# Fitting a minibinder to a surface of mixed chemistry

How can a small helical protein cover hydrophobic side chains when charged and polar groups lie among them? Burying nonpolar surface is favorable, but taking water away from a charge is costly unless a partner replaces it. This site, on a protein from Gammaproteobacteria annotated as a multidrug transporter, poses that problem for a 64-residue binder.

Target sequence: MANHVLLNSAEHSDLRIITERSDEFGDNLWFSPTFVDEMRSVQAHYPIVFHKDQSTAQFTPVALFGFQQNENLFLQSNQWNASYIPLSVQRMPFFIGRQNITTDGVTEQQRVITLDIDSPRVSKTQGIELFLEYGGNSQYLEDIAAILETLHHGMQGNEAFVNTLVSLNLLETMNLDITLDNGANHQLVGFYTINEDVLNNLSPDNIVQLHNAGYLQAAYLILASQVHFNDLVALKNRLVSQTV

Starting binder: MTFEELQEKYQKEVREPNGGESAFEFDKFELFMALQPFLNRARRKGLEDEYKPEFEAFDKFLNQ

All structures and binding outcomes here are computed, not measured. Each design applies its swaps to the running best, initially the starting binder, and is compared with it.

## 1. Arg41→Phe

How does binding shift, if at all, with Arg41→Phe?

Prediction: It shifts downward. In binder helix 2, Arg41 hydrogen-bonds to the backbone of target Asp118 and rests against Pro120, whereas phenylalanine finds no lasting partner. A positive side chain probably suits this acidic neighborhood better than a nonpolar ring. The starting binder stays.

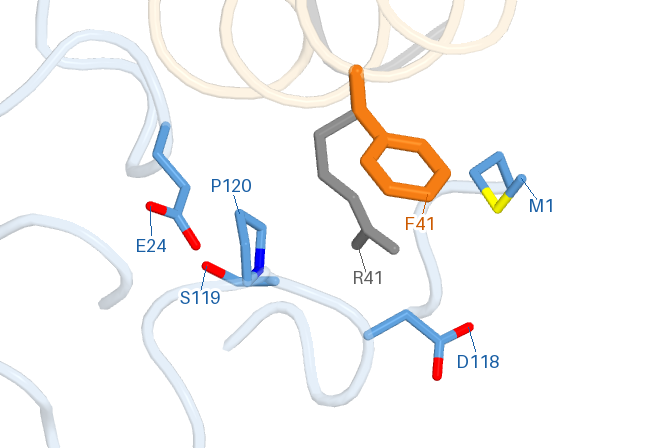
Arg41→Phe, with the old side chain gray, the new one orange, and target residues including Asp118 and Pro120 blue. Dashes in these pictures mark polar contacts in a single prediction; the description keeps to bonds found in a majority of the models.

## 2. Phe24→Val

Does the Phe24→Val design hold onto the target as well as before?

Prediction: Yes, and even better. In the binder loop before helix 2, Phe24 touches target Gly97 and Thr114, while valine keeps only Thr114. Elsewhere, binder Phe32 gains contact with target Phe31, and binder Gln36 with target Asn70. The smaller side chain may let the binder settle more comfortably. This becomes the running best.

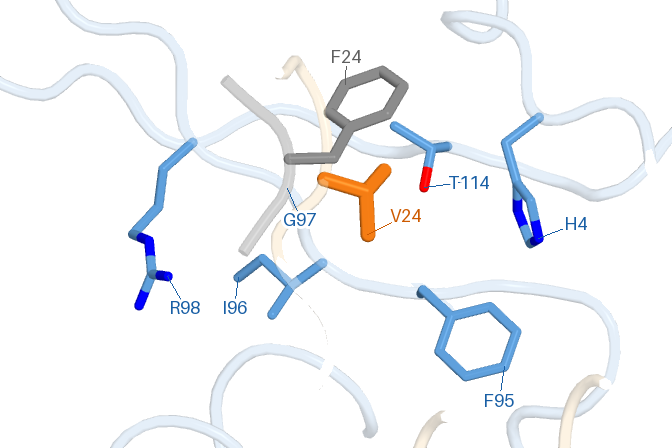
Phe24→Val beside target Phe95, Gly97 and Thr114.

## 3. Phe61→Asp

Is Phe61→Asp worth pursuing for binding?

Prediction: No, it binds far worse. Phe61, in binder helix 3, lies against target His51 and hydrogen-bonds to it through the backbone. The aspartate design cannot be placed reliably on the target, so its contacts are unknown. Trading a broad ring for a small charge plausibly removes an anchor or unsettles the binder's fold. Phe61 stays.

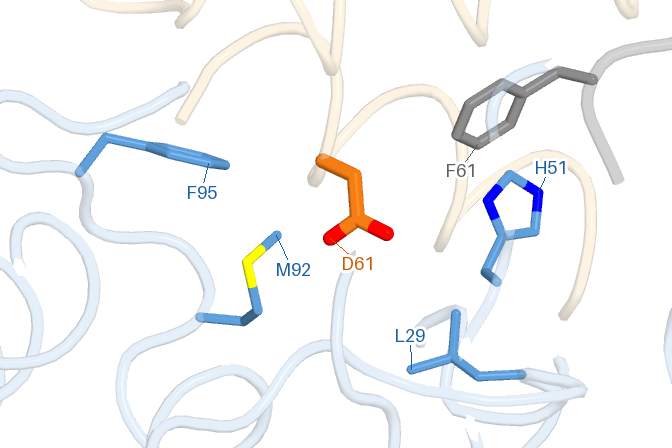
Phe61→Asp laid onto the earlier design's pose, with target Leu29, His51, Met92 and Phe95.

## 4. Gln36→Glu

Can I order Gln36→Glu without worrying about losing binding?

Prediction: No, binding likely drops. Gln36, in binder helix 2, touches target Gly26 and Leu29 and hydrogen-bonds to Asn70. Glutamate keeps only Leu29, and its charge may be unwelcome near the target's acidic Asp23 and Glu24. A new salt bridge from binder Arg44 to target Asp23 does not compensate, and Gln36 stays.

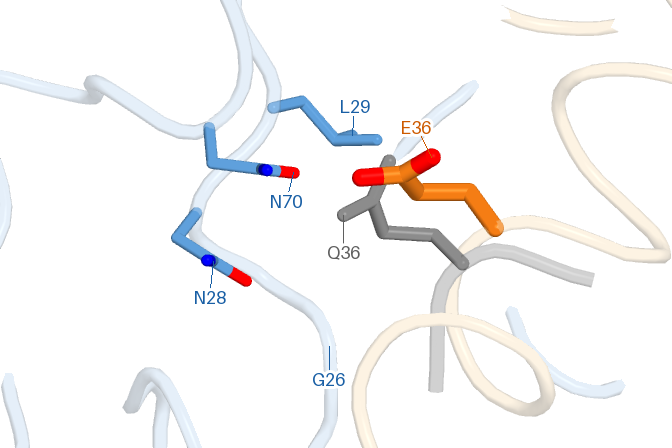
Gln36→Glu among target Gly26, Asn28, Leu29 and Asn70.

## 5. Asn40→Gln

Which way, if any, does Asn40→Gln move binding?

Prediction: It doesn't move appreciably. Asn40, in binder helix 2, hydrogen-bonds to target Asn28 and the Asp23 backbone. The longer glutamine keeps Asn28 and exchanges Asp23 for target Asn70, which loses its bond to binder Gln36. The trade appears even and is not kept.

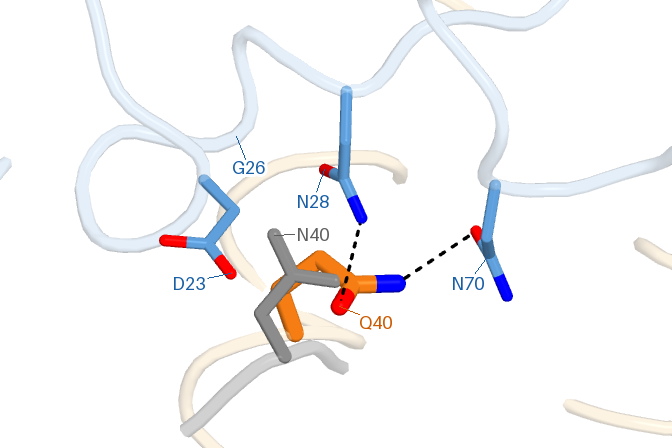
Asn40→Gln with target Asp23, Asn28 and Asn70.

## 6. Asp59→Asn

With Asp59→Asn, does the binder still hold on as well?

Prediction: Yes, about as well. Either side chain in binder helix 3 hydrogen-bonds to target Gln69, suggesting that this neutral partner has no need of a negative charge. The running best is unchanged.

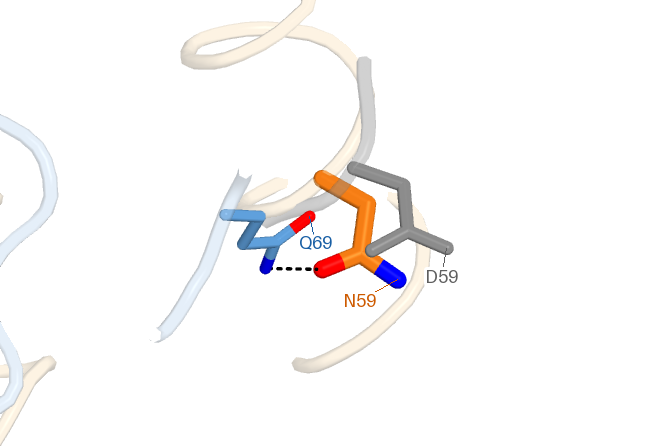
Asp59→Asn next to target Gln69.

## 7. Asn63→Thr

Does Asn63→Thr merit following up?

Prediction: Not for binding, which is essentially unchanged. Asn63, at the end of binder helix 3, hydrogen-bonds to target Gln69, while threonine makes no persistent contact. Water may readily replace a bond so near the chain's end. The swap is set aside.

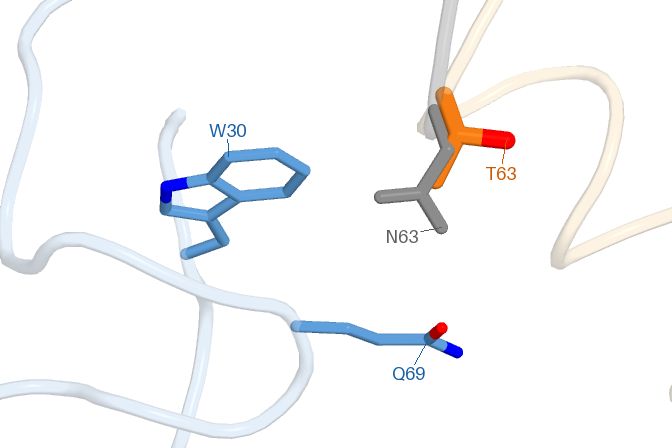
Asn63→Thr near target Trp30 and Gln69.

## 8. Glu13→Gln

Can I make Glu13→Gln without sacrificing binding?

Prediction: Yes, binding should hold steady. Glu13, in binder helix 1, only grazes target Met1, and glutamine has no stable partner. The binder repositions: its Arg15 gains backbone hydrogen bonds with target His4 and Leu6, while its Ala23 and Val24 let go of target Arg98 and Thr114. These changes may offset each other. Glu13 stays.

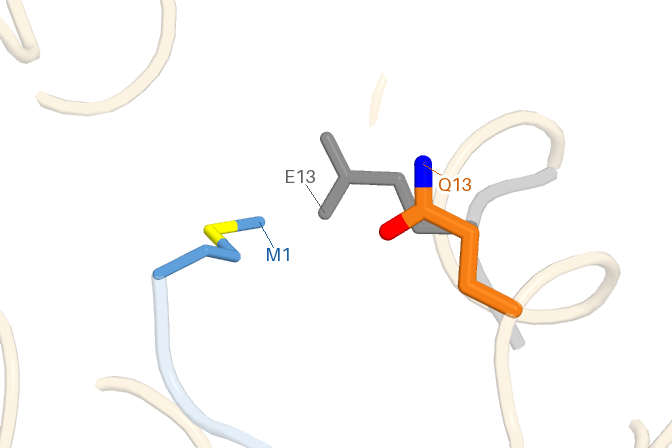
Glu13→Gln beside target Met1.

## 9. Asn40→Lys

How does binding respond to Asn40→Lys?

Prediction: It stays about level. Lysine gives up this helix 2 position's hydrogen bonds to target Asp23 and Asn28 and merely brushes the region, forming no salt bridge despite the nearby acids. The bonds seem dispensable, although new contacts from binder Val14 and Arg15 to the target's N-terminus could mask a cost. Asn40 is retained.

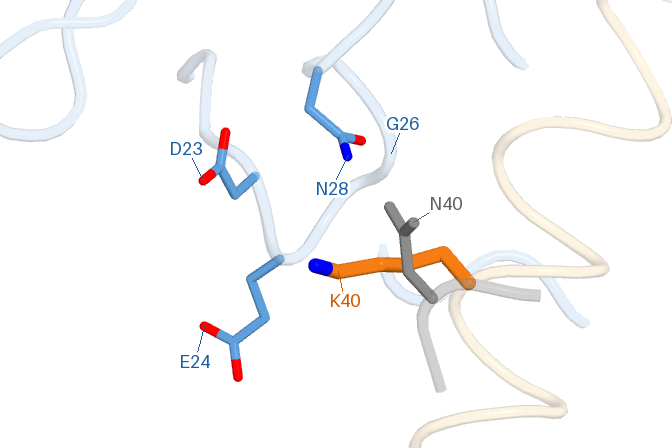
Asn40→Lys with target Asp23, Glu24, Gly26 and Asn28.

## 10. Lys28→Pro

Does the Lys28→Pro design grip the target as well as the running best?

Prediction: No, it holds on less well. Lys28, early in binder helix 2, forms a salt bridge with target Asp53 and a hydrogen bond with Ser55. Proline can form neither and scarcely reaches Asp53. That loss, perhaps with proline's constraint on the backbone, is the likely cause. Lys28 stays.

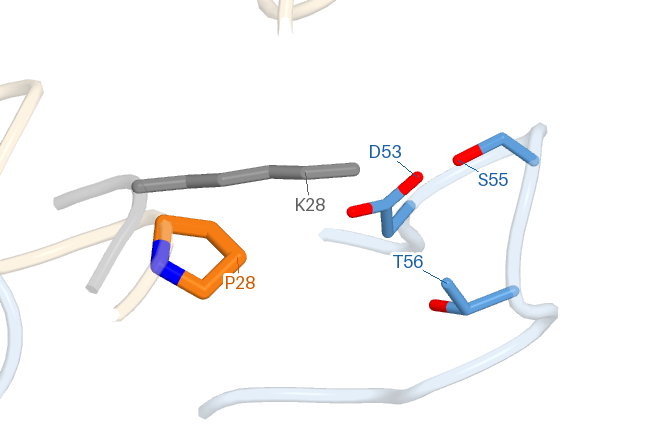
Lys28→Pro facing target Asp53, Ser55 and Thr56.

## 11. Glu25→Gln

Is there a reason to pursue Glu25→Gln?

Prediction: Not for binding; it's about the same. Binder loop residue Glu25 only skims target Arg98, and glutamine makes no sustained contact. Opposite charges so loosely associated probably contribute little. The running best stands.

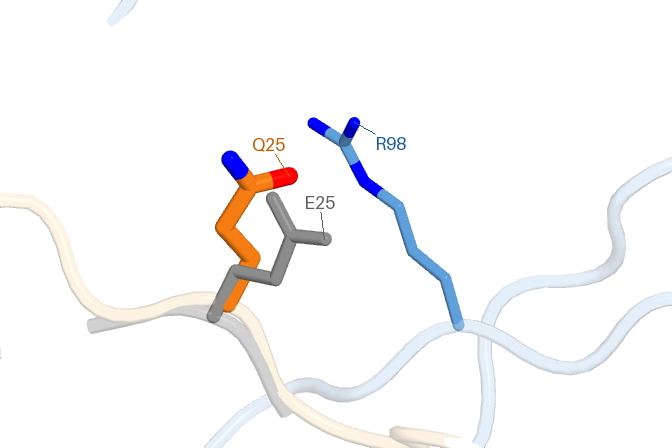
Glu25→Gln near target Arg98.

## 12. Leu35→Gln + Phe38→Tyr

Can I order Leu35→Gln + Phe38→Tyr and expect to keep binding?

Prediction: No, binding likely falls. In binder helix 2, Leu35 hardly meets target Met1, while Phe38 rests on it. Both replacements touch target Met1 and Ala2, and Gln35 hydrogen-bonds to the Ala2 backbone. However, binder Tyr10 loses its hold on target Ala2 and His4. The new contacts may displace better ones, though neither swap can be blamed alone. Both are dropped.

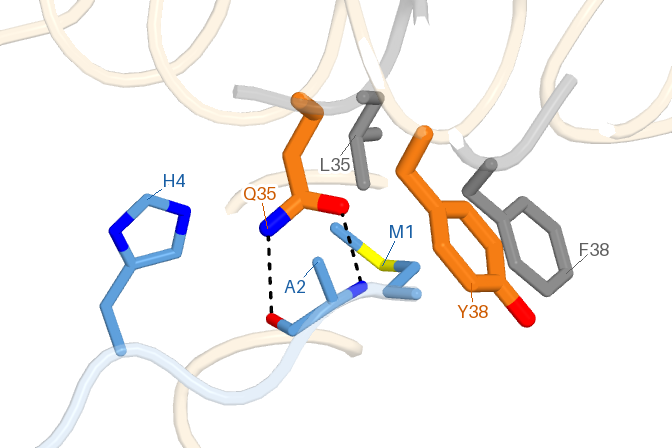
Leu35→Gln + Phe38→Tyr with target Met1, Ala2 and His4.

## 13. Met33→Asp + Pro37→Leu

What shift in binding, if any, comes with Met33→Asp + Pro37→Leu?

Prediction: It shifts upward. Met33, in binder helix 2, nestles against target Ser32, Pro33, Ser88, Val89 and Met92. Aspartate keeps Pro33 and Met92 and adds a salt bridge to target Arg91. A turn along, binder position 37 keeps target Gly26 and trades Pro120 for Met92.

Charge pairing, leucine's nonpolar contact and a more regular helix without proline could each help, but this design cannot separate them. It becomes the running best.

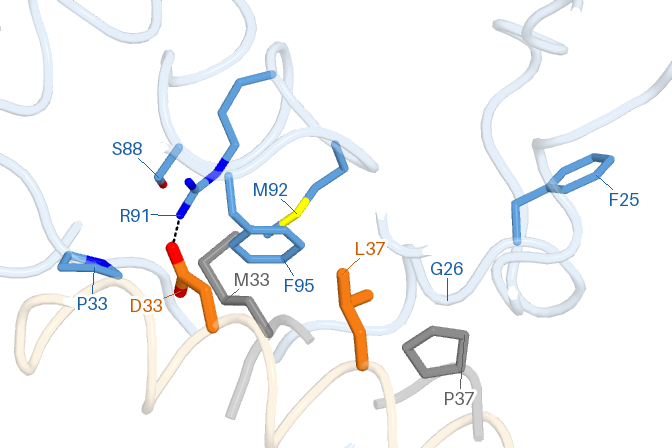
Met33→Asp + Pro37→Leu among target Gly26, Pro33, Arg91 and Met92.

## 14. Ser22→Gln + Asp33→Met

Does the binder hold on as well after Ser22→Gln + Asp33→Met?

Prediction: Yes, about as well. Binder loop position 22 stops packing against target Gln99 but keeps its backbone hydrogen bond there. Binder Met33 gives up the salt bridge to target Arg91 and regains Ser32. The bridge therefore seems optional with Leu37 present, though the accompanying swap at 22 leaves this uncertain. Ser22 and Asp33 stay.

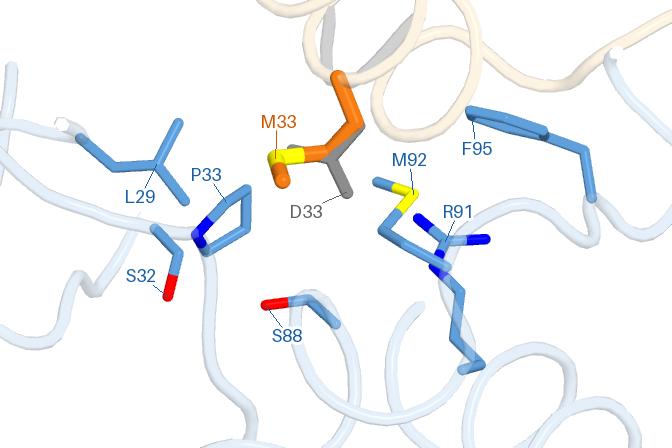
Asp33→Met with target Ser32, Pro33, Arg91 and Met92.

## 15. Ala23→Gly

Is Ala23→Gly worth taking further?

Prediction: Not for binding, which hardly changes. Binder loop residue Ala23 sits at the fringe of target Arg98, Gln99 and Asn100, and glycine remains loosely near Arg98 and Gln99. The methyl group apparently does little. The swap is not adopted.

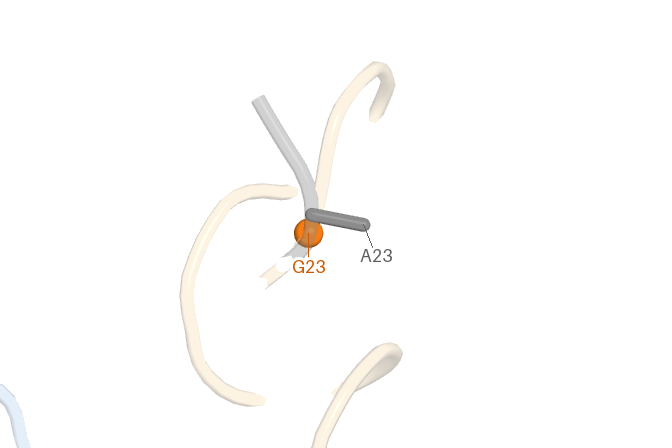
Ala23→Gly, with no target residue close enough to be drawn.

## 16. Phe26→Thr + Arg41→Tyr

Can I introduce Phe26→Thr + Arg41→Tyr without risking binding?

Prediction: No, binding likely weakens. Binder loop residue Phe26 spreads across target His4, Phe95, Ile96, Gly97 and Thr114, a patch that threonine largely vacates. In helix 2, binder Arg41 now has a salt bridge to target Asp116. Tyrosine replaces it with contacts to target Gly26, Ser119 and Pro120, including a hydrogen bond to Ser119. Lost aromatic packing, lost charge pairing or both could be responsible. Neither swap is kept.

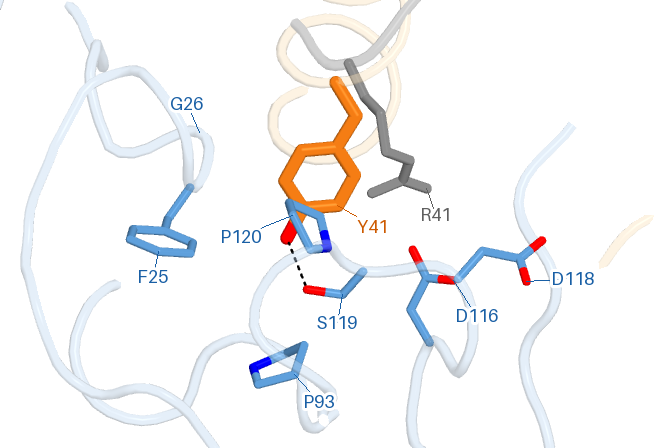
Arg41→Tyr near target Gly26, Asp116, Ser119 and Pro120.

## What this target wants

The best overall is design 13: MTFEELQEKYQKEVREPNGGESAVEFDKFELFDALQLFLNRARRKGLEDEYKPEFEAFDKFLNQ

It carries Phe24→Val + Met33→Asp + Pro37→Leu and is predicted to bind far better than the start, with a confidently modelled interface.

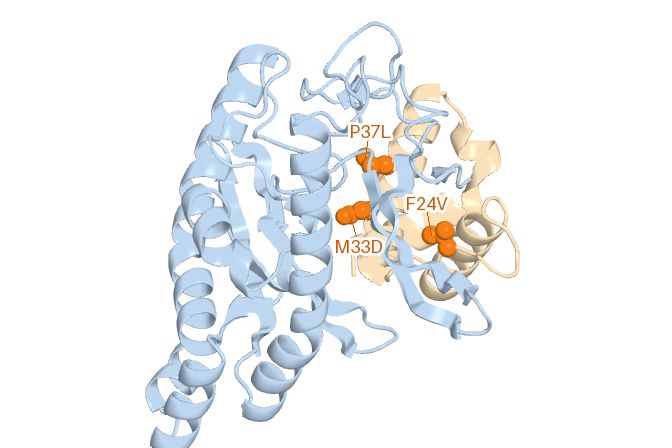
The final complex, with the target pale blue, the binder pale orange, and the side chains from Phe24→Val + Met33→Asp + Pro37→Leu as orange spheres.

The predictions favor nonpolar contacts of the appropriate size. The clearest case is aromatic binder Phe61 against target His51. Binder Phe26 on the patch around target Phe95, and binder Tyr10 and Phe38 at the target's N-terminus, also look worth preserving, although the evidence comes from combined swaps. At binder position 24, valine is favored over phenylalanine.

Along helix 2, the predictions favor binder Leu37 beside target Met92, together with either aspartate or methionine at binder position 33. They also prefer neutral Gln36, positive Arg41 facing target Asp116 and Asp118, and lysine over proline at binder position 28, though that lysine's contacts do not persist in the final model. Binder positions 13, 23, 25, 40, 59 and 63 tolerate the swaps tried, without gain.

For predicted binding, avoid an acid at binder position 36 or 61, phenylalanine at 41, and added N-terminal contacts that come at the expense of binder Tyr10.